# Fitting an antibody to a helix-turn-helix protein

The surface this antibody covers is mostly helical, with exposed leucines and an alanine set among glutamines, threonines and positively charged side chains. It belongs to a helix-turn-helix domain-containing protein from Gammaproteobacteria.

Target sequence: MNVRESSLIAYDTLKTADLGRQEKQVLAGVALLIRTGQHTDGWVSRRQIAQLTGLETSTVAARTNSLIAAHRLVESEELTPCPVTGRNVHKVGLPASGGRAAA

The binder is an antibody Fv, a pair of heavy and light variable domains, and it starts as: VH: QVQLVQSGAEVKKPGSSVKVSCKASGGTFSNYAIGWVRQAPGQGLEWVGSVIASNGKTNYARKFQGRVTITADKSSNIAYMELTSLRFEDTAVYYCARDILFNKPPNVEHGSVIFRVWGQGTTVTVSS VL: QSALTQPPSASGSPGQSVTISCTGTYNGVEYLDFASWYQQHAGKVPKLMIFEDIIRSSGVPDRFSGSKSGNTASLTVSGLQAEDEADYYCSSYDDKLGESVFGGGTKLTVL

Computed backbone of the complex, before any changes:
Amino acid sequence: MNVRESSLIAYDTLKTADLGRQEKQVLAGVALLIRTGQHTDGWVSRRQIAQLTGLETSTVAARTNSLIAAHRLVESEELTPCPVTGRNVHKVGLPASGGRAAA
Amino acid sequence: QVQLVQSGAEVKKPGSSVKVSCKASGGTFSNYAIGWVRQAPGQGLEWVGSVIASNGKTNYARKFQGRVTITADKSSNIAYMELTSLRFEDTAVYYCARDILFNKPPNVEHGSVIFRVWGQGTTVTVSS
Amino acid sequence: QSALTQPPSASGSPGQSVTISCTGTYNGVEYLDFASWYQQHAGKVPKLMIFEDIIRSSGVPDRFSGSKSGNTASLTVSGLQAEDEADYYCSSYDDKLGESVFGGGTKLTVL
């Protein structure tokens, strides 16, 4: 099992009972994007999450920031092109063995 | 808004084949899985199979293996489902549907089979 | 071989909550990967309501919610309204095998 698959398995076993409904939806959305190959090296953009979940972009930004603060998501150090907008953005990924170095 | 427009109703004899088309307008399916779902009169939904438009990989329900071919031409935004050796029980409305995800194609082994956008359905009637 | 079992019918009065279950097996063993839920009004095309067990599709009212425990997924409709009367199908997919299956459907009646 590679590092990305190990991180996805760790997420599948994580308890989310302590998270709000929108936080759960954002986490589920990130996991779906990653496991279906809609990512670059484990990184997805906030716009991809917004398109998938139907949540407002500002809501996704707020929920991803709270999940990063809670160590449930990680943010990339590098700016890379968002597949939705084409603009270089910091992306998000799953923590621990699924997180790649800021990509 | 993307819409899926399917070819018209078909009346076919047992033992023949049918090929239903599904065209995306107002959008594309080049980074999506395209699936086919049928519904016999008064019955439930039944998944037939899907294709990943970017790489042509297919997955078919076991009961259709050997009789169905699903293809996608991403340059024209048209997907096809061909069902051969038709039987009376193949009489159904056949829906195409596009998966939920938008992204450029990575090298995925399996596409999404979560269908948000549906075609209007194509009635296929098998009768002698 | 994957199979999804739903009750054939469910009912509730306006304003109440109704929960529709979907129990999965693979080769006769308890198993359910990710679940989606579709609504179909008579004579209409299916509409995606919930995917990835819990995510509401865009435009779906928040009185529709999904959950999963073990091999059973659930669709809950709170604040039941007359227009919620429809057939509801769960669907399961296995992204490792690329397979999908639908449950037999549940006819929801609003009393």
């Amino acid at each position: 099992m590679n590092v990305r698959e190990s991180s996805l398995i760790a997420y599948d076993t994580l308890k989310t009972a302590d998270l709000g409904r929108q936080e759960k939806q954002v986490l589920a959305g990130v996991a779906l994007l990653i496991r279906t190959g809609q990512h670059t090296d484990g990184w997805v953009s906030r716009r991809q999450i917004a398109q998938l979940t139907g949540l407002e972009t500002s809501t996704v930004a707020a929920r991803t920031n709270s999940l990063i603060a809670a160590h449930r998501l990680v943010e990339s150090e590098e700016l890379t092109p968002c597949p939705v907008t084409g603009r270089n953005v910091h992306k998000v990924g799953l923590p621990a063995s699924g997180g790649r170095a800021a990509a | 808004q993307v819409q899926l427009v399917q070819s018209g109703a078909e009346v076919k004899k047992p033992g023949s084949s049918v090929k239903v088309s599904c065209k995306a307008s107002g959008g594309t399916f080049s980074n999506y899985a395209i699936g086919w779902v049928r519904q016999a009169p008064g019955q439930g939904l039944e998944w037939v199979g899907s294709v990943i438009a970017s790489n042509g990989k297919t997955n078919y329900a076991r009961k259709f293996q050997g009789r169905v071919t699903i293809t996608a031409d991403k340059s024209s935004n048209i997907a096809y489902m061909e069902l051969t050796s038709l039987r009376f029980e193949d009489t159904a409305v056949y829906y195409c549907a596009r998966d939920i995800l938008f992204n450029k194609p990575p090298n995925v082994e399996h596409g999404s089979v979560i269908f948000r956008v549906w075609g209007q359905g194509t009635t296929v009637t098998v009768s002698s | 071989q994957s199979a999804l079992t739903q009750p054939p019918s469910a009912s509730g009065s306006p304003g109440q909550s109704v929960t529709i279950s979907c129990t999965g097996t693979y080769n006769g063993v308890e198993y359910l990967d990710f679940a989606s839920w579709y609504q179909q009004h008579a004579g209409k095309v299916p509409k995606l309501m919930i995917f990835e067990d819990i995510i509401r599709s865009s435009g779906v009212p928040d009185r529709f919610s999904g959950s999963k425990s073990g091999n059973t997924a659930s669709l809950t409709v709170s604040g039941l309204q007359a227009e919620d009367e429809a057939d509801y199908y769960c669907s399961s997919y296995d992204d490792k095998l690329g397979e999908s299956v639908f449950g037999g459907g549940t006819k929801l009646t609003v009393l």

Structures and outcomes alike are computed, not measured, with each effect drawn from comparing predicted interfaces.

Binder residues carry H: or L: for the heavy or light chain, and target residues have no prefix. Numbering runs sequentially along each chain rather than following an antibody scheme. Each round mutates the reference, the best design so far, and is compared with it.

## Around R35 and the Q38 loop

Round 1: carrying L:F34->L, the binder is probably weaker than the reference in the model, so the mutation is dropped. L:F34, in CDR-L1, rests against R35, whereas the leucine variant cannot be placed reliably. A flat aromatic ring may support the arginine better than a smaller, branched side chain.

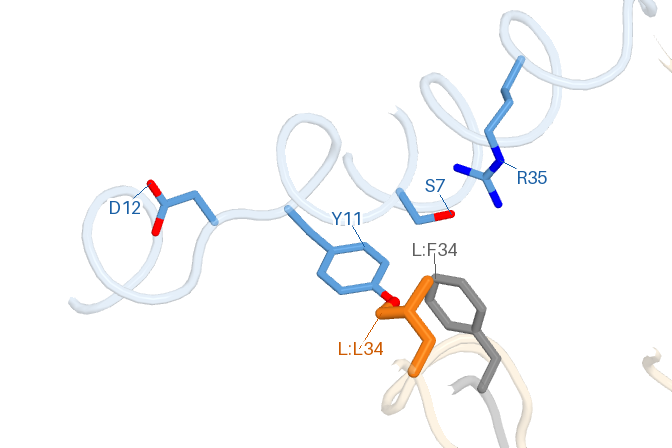
L:F34->L, with the old side chain in gray, the new one in orange, and target residues including Y11 and R35 in blue. The close-ups each come from a single predicted structure, whose polar contacts are dashed; the text counts only contacts that most of the models share.

Round 2: in this model, H:F102->H, H:P106->N, L:S58->N and L:D95->E appear to leave the binder worse at binding, and the reference stands. Beforehand, H:F102 lies against Q51 and L:D95 grazes R35, while the other two have no consistent contact. The variant's placement is uncertain, leaving the cause open.

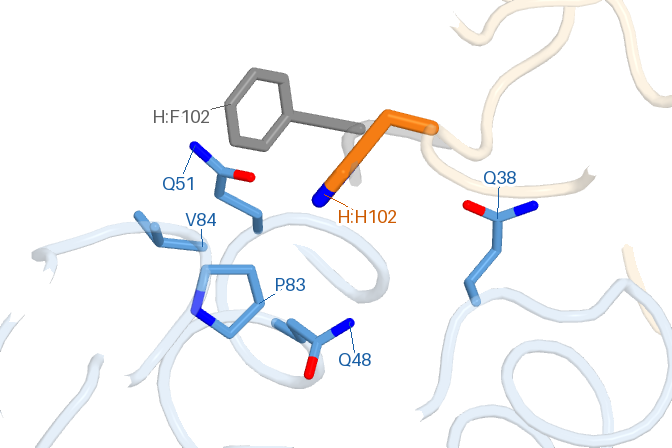
H:F102->H near Q38 and Q51, with the variant overlaid on the earlier pose.

Round 3: after H:A53->P and H:K104->G, the binder is predicted to bind about as before, and neither mutation is kept. H:53 has no lasting contact in either form, and H:104 brushes Q38 with or without its side chain, suggesting that the lysine contributes little.

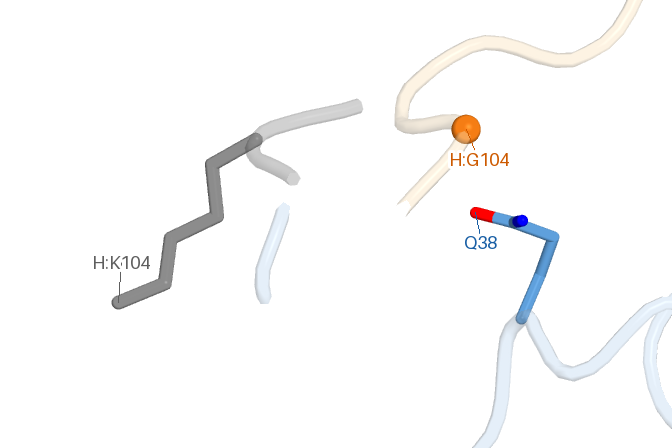
H:K104->G beside Q38, with the old binder overlaid on the new pose.

Round 4: H:L101->F, H:P105->G, H:P106->K and H:H110->P appear to impair predicted binding and are discarded. Of these CDR-H3 residues, only H:L101 holds steady contacts, with T36 and Q38, and the variant finds no convincing pose. The larger ring may crowd that spot, or moving the prolines may reshape the loop.

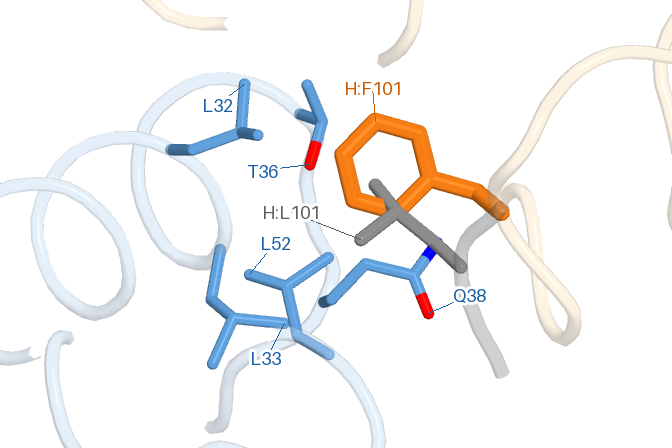
H:L101->F among L32, T36, Q38 and L52.

Round 5: the variant with H:L101->T, H:K104->G and L:D33->N outperforms the reference in predicted binding and replaces it. Threonine only skims T36 and Q38, where leucine presses on them. The light touch of H:104 moves from Q38 to G37, and L:33 still has no regular partner. Lighter contacts do not explain a gain, though a smaller side chain and a flexible glycine might let the loop settle more easily.

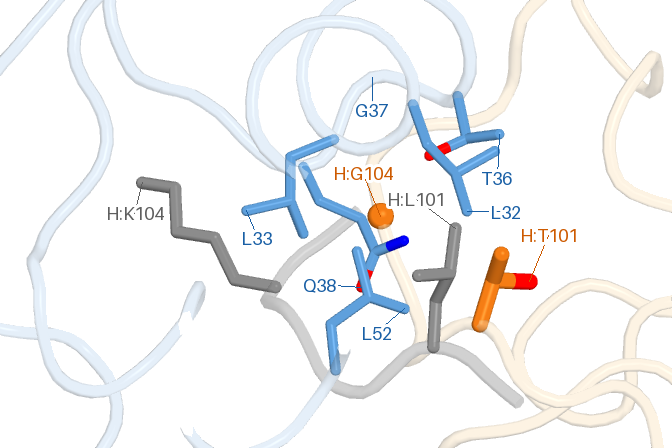
H:L101->T and H:K104->G near T36, G37 and Q38.

Round 6: with H:F102->P, binding is expected to increase, giving a new reference. In the outgoing reference, H:F102 makes a backbone hydrogen bond to Q38; proline nestles against Q38 instead. Across the interface, L:I54 leaves A28 but gains contact with R21 and Q25, including a backbone hydrogen bond to Q25. Proline restricts the backbone, which may favor a loop shape that seats both chains better.

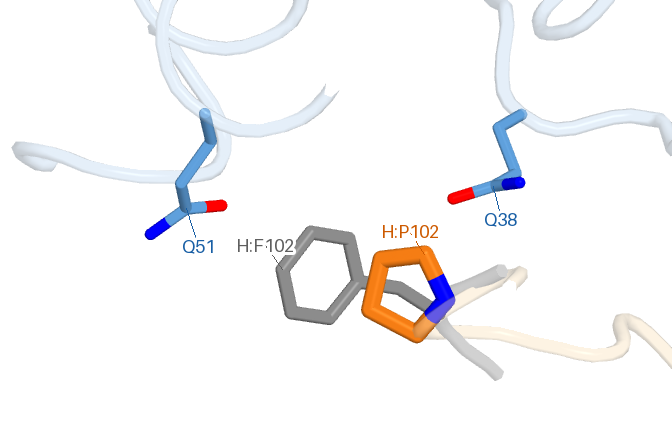
H:F102->P with Q38 and Q51.

## Along the helical face, from K24 to R35

Round 7: carrying H:P105->N, H:I114->T, L:F34->L and L:Y93->K, the binder is predicted to be far weaker than the reference, which stays. The original residues meet G37 (H:P105), L32 (H:I114), and Y11 and R35 (L:F34), while L:Y93 grazes R35. No dependable pose remains. The set repeats the unfavorable mutation of round 1, and may also suffer from less hydrophobic cover on L32 and a positive charge near R35.

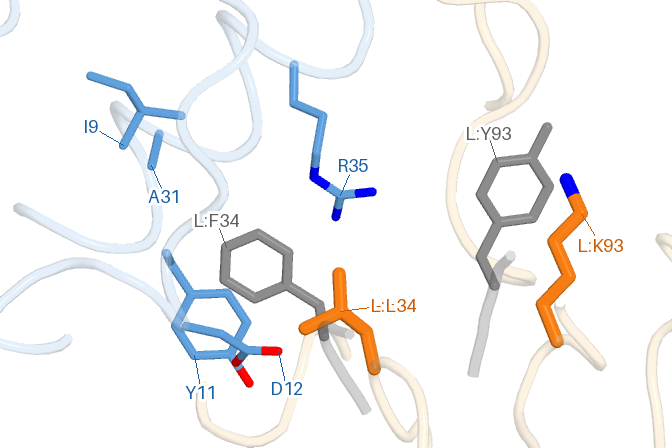
L:F34->L and L:Y93->K near Y11, A31 and R35.

Round 8: in this model, H:S112->N, L:E52->I and L:I55->V appear to leave the binder far worse at binding, and none is retained. In the reference, H:S112 skims L32, R35 and T36, and L:I55 fits against Q25, A28 and T53. L:E52 lies on A28 and L32 and forms a salt bridge with R35. The variant has no reliable placement. Isoleucine cannot make that bridge and its branching may fit poorly, while valine shortens the reach of L:55.

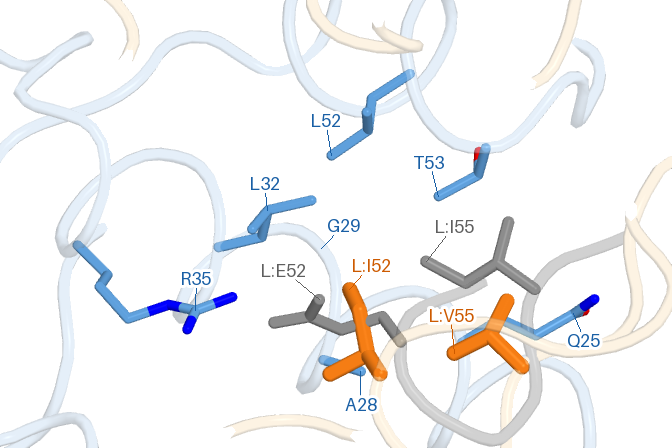
L:E52->I and L:I55->V facing Q25, A28, L32, R35 and T53.

Round 9: after H:A53->P and L:I54->V, the modelled binder likely binds tighter, and both carry forward. H:53 still makes no steady contact. Valine at L:54 keeps K24, Q25 and the backbone hydrogen bond but lets go of R21. The shorter side chain may suit this spot, although it is never tested alone.

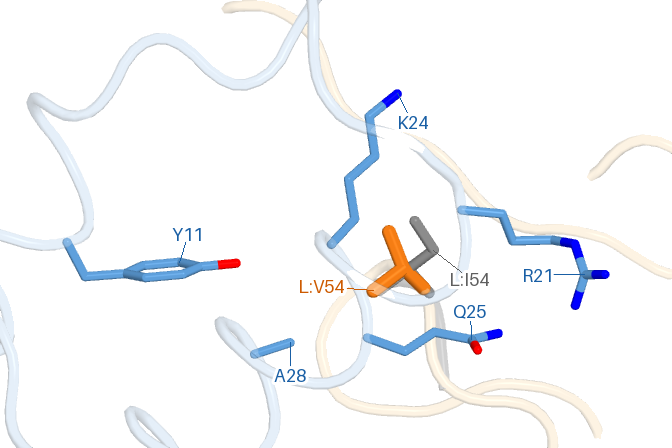
L:I54->V beside R21, K24 and Q25.

## Over L32 and L52

Round 10: H:S112->Y, L:Y31->F and L:F51->L appear to impair predicted binding severely, so the reference holds. The framework residue L:F51 spans target leucines L32 and L52, H:S112 brushes L32, R35 and T36, and L:Y31 has no stable contact. The variant cannot be positioned with confidence. Leucine may cover the hydrophobic pair less well than a ring, or tyrosine may be too bulky at H:112.

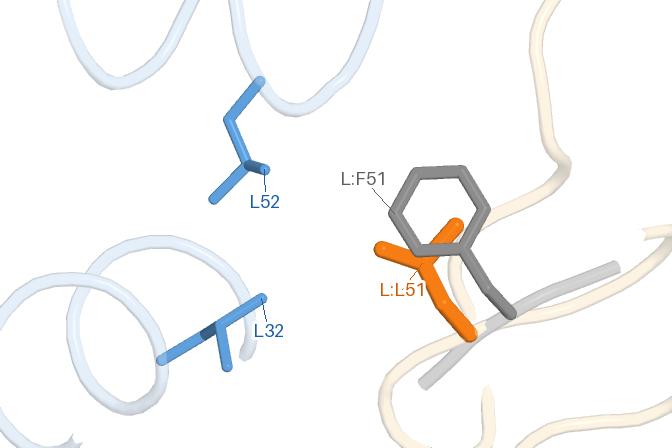
L:F51->L with target residues L32 and L52.

Round 11: the variant with H:T101->L and H:P105->T underperforms the reference in computed binding and is set aside. H:T101 by now rests on L32 and T36, and leucine adds L52. Meanwhile H:105 loses G37, the pose shifts, and H:P102 gains a backbone hydrogen bond to Q38. Extra contacts need not help: the larger residue may push the loop out of a better position.

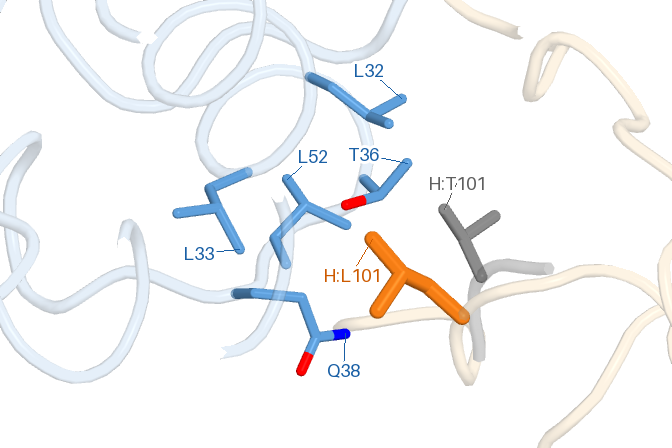
H:T101->L near L32, T36 and L52.

Round 12: with H:P105->L, H:G111->Y, H:S112->L and L:E52->A, binding is expected to increase, and this becomes the reference. Alanine keeps L32 but gives up A28 and the salt bridge to R35. H:L112 leans on R35, which serine only grazes, H:105 eases off G37, and H:111 stays without a steady partner. The binder shifts, and L:F34 reaches L32. Nonpolar packing may more than repay the lost bridge.

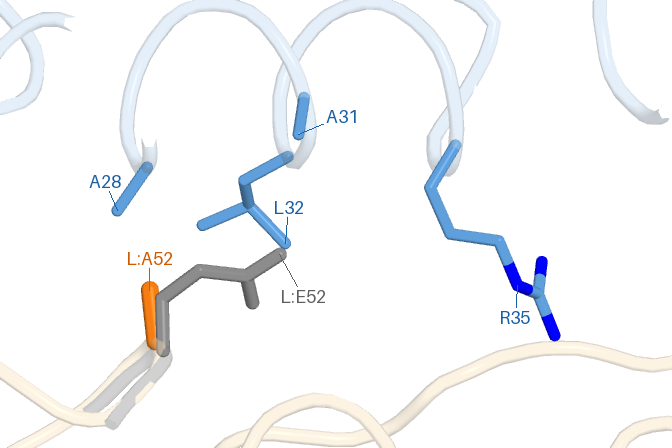
L:E52->A facing A28, A31, L32 and R35.

Round 13: carrying H:P106->G, H:R116->A and L:A52->E, the modelled binder is probably weaker than the reference, which is kept. Glutamate regains A28 and its bridge to R35, and H:P102 gains a backbone hydrogen bond to Q38. However, L:D95 loses its own salt bridge with R35, and L:F34 comes off L32. H:106 loses a faint touch on G37, and H:116 has no steady contact either way. The two acidic residues may compete for one arginine, though the glutamate's effect is not isolated.

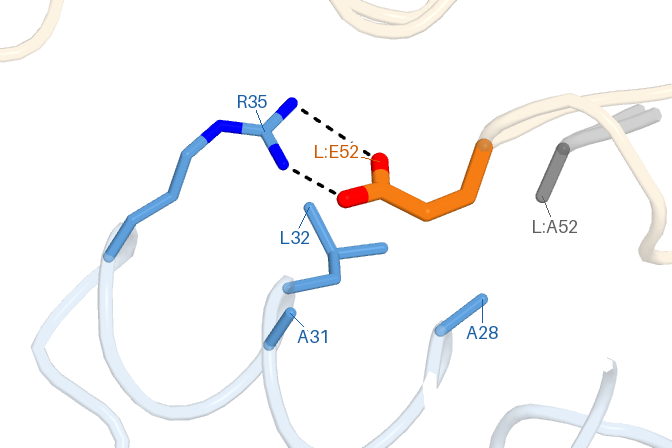
L:A52->E facing A28, A31, L32 and R35.

## At the R21 edge

Round 14: in this model, H:I100->L and L:R56->N appear to leave the binder better at binding, and both are adopted. H:100 goes from no consistent contact to brushing L52. L:R56 holds a positive charge close to R21, whereas asparagine hydrogen-bonds to it. R21 also gains packing and a salt bridge with L:D62, plus a backbone hydrogen bond with L:F64. Relieving repulsion plausibly lets the framework engage R21, though H:L100 may contribute too.

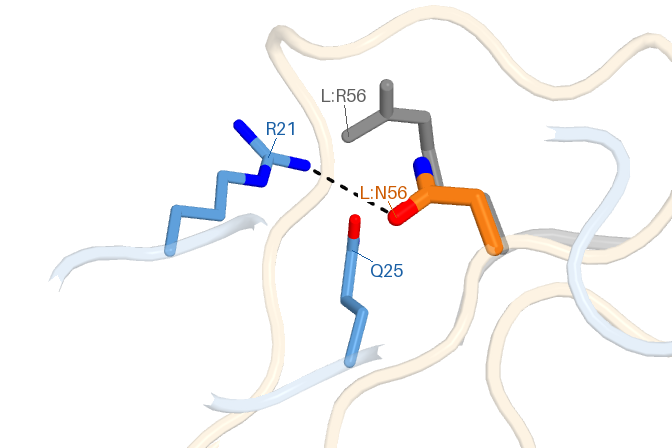
L:R56->N beside R21 and Q25.

## What this surface wants

The round 14 design is the best overall, with a confidently modelled interface and far better predicted binding than the start.

Final sequence: VH: QVQLVQSGAEVKKPGSSVKVSCKASGGTFSNYAIGWVRQAPGQGLEWVGSVIPSNGKTNYARKFQGRVTITADKSSNIAYMELTSLRFEDTAVYYCARDLTPNGLPNVEHYLVIFRVWGQGTTVTVSS VL: QSALTQPPSASGSPGQSVTISCTGTYNGVEYLNFASWYQQHAGKVPKLMIFADVINSSGVPDRFSGSKSGNTASLTVSGLQAEDEADYYCSSYDDKLGESVFGGGTKLTVL

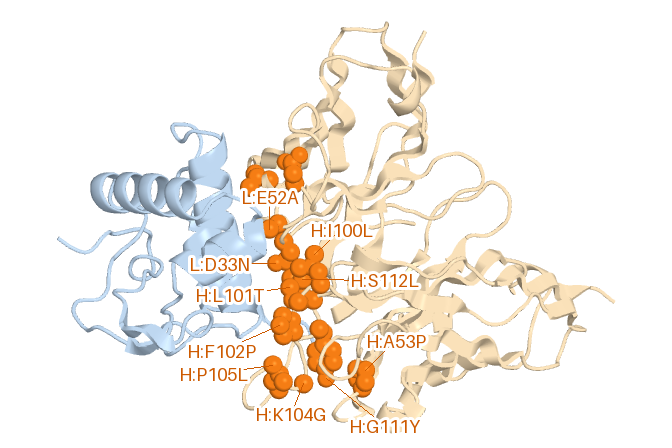
The final complex, with the target in pale blue, the binder in pale orange, and side chains that differ from the start as orange spheres.

The predictions favor nonpolar cover over L32 and R35: aromatic rings at L:34 and L:51, aliphatic side chains at H:112 and H:114, and a small alanine at L:52. Along the helix, they favor valine at L:54 against K24 and Q25, and isoleucine at L:55 against Q25, A28 and T53. Near T36 and Q38 they prefer a compact threonine at H:101 and proline at H:102, and beside R21 a neutral hydrogen-bonding residue at L:56, supported by acidic L:D62.

They disfavor trading either central ring for leucine, adding bulk at H:101, and placing positive charge near the target's arginines. Only the preferences for L:F34 and H:P102 rest on single mutations; the others are inferred from combinations.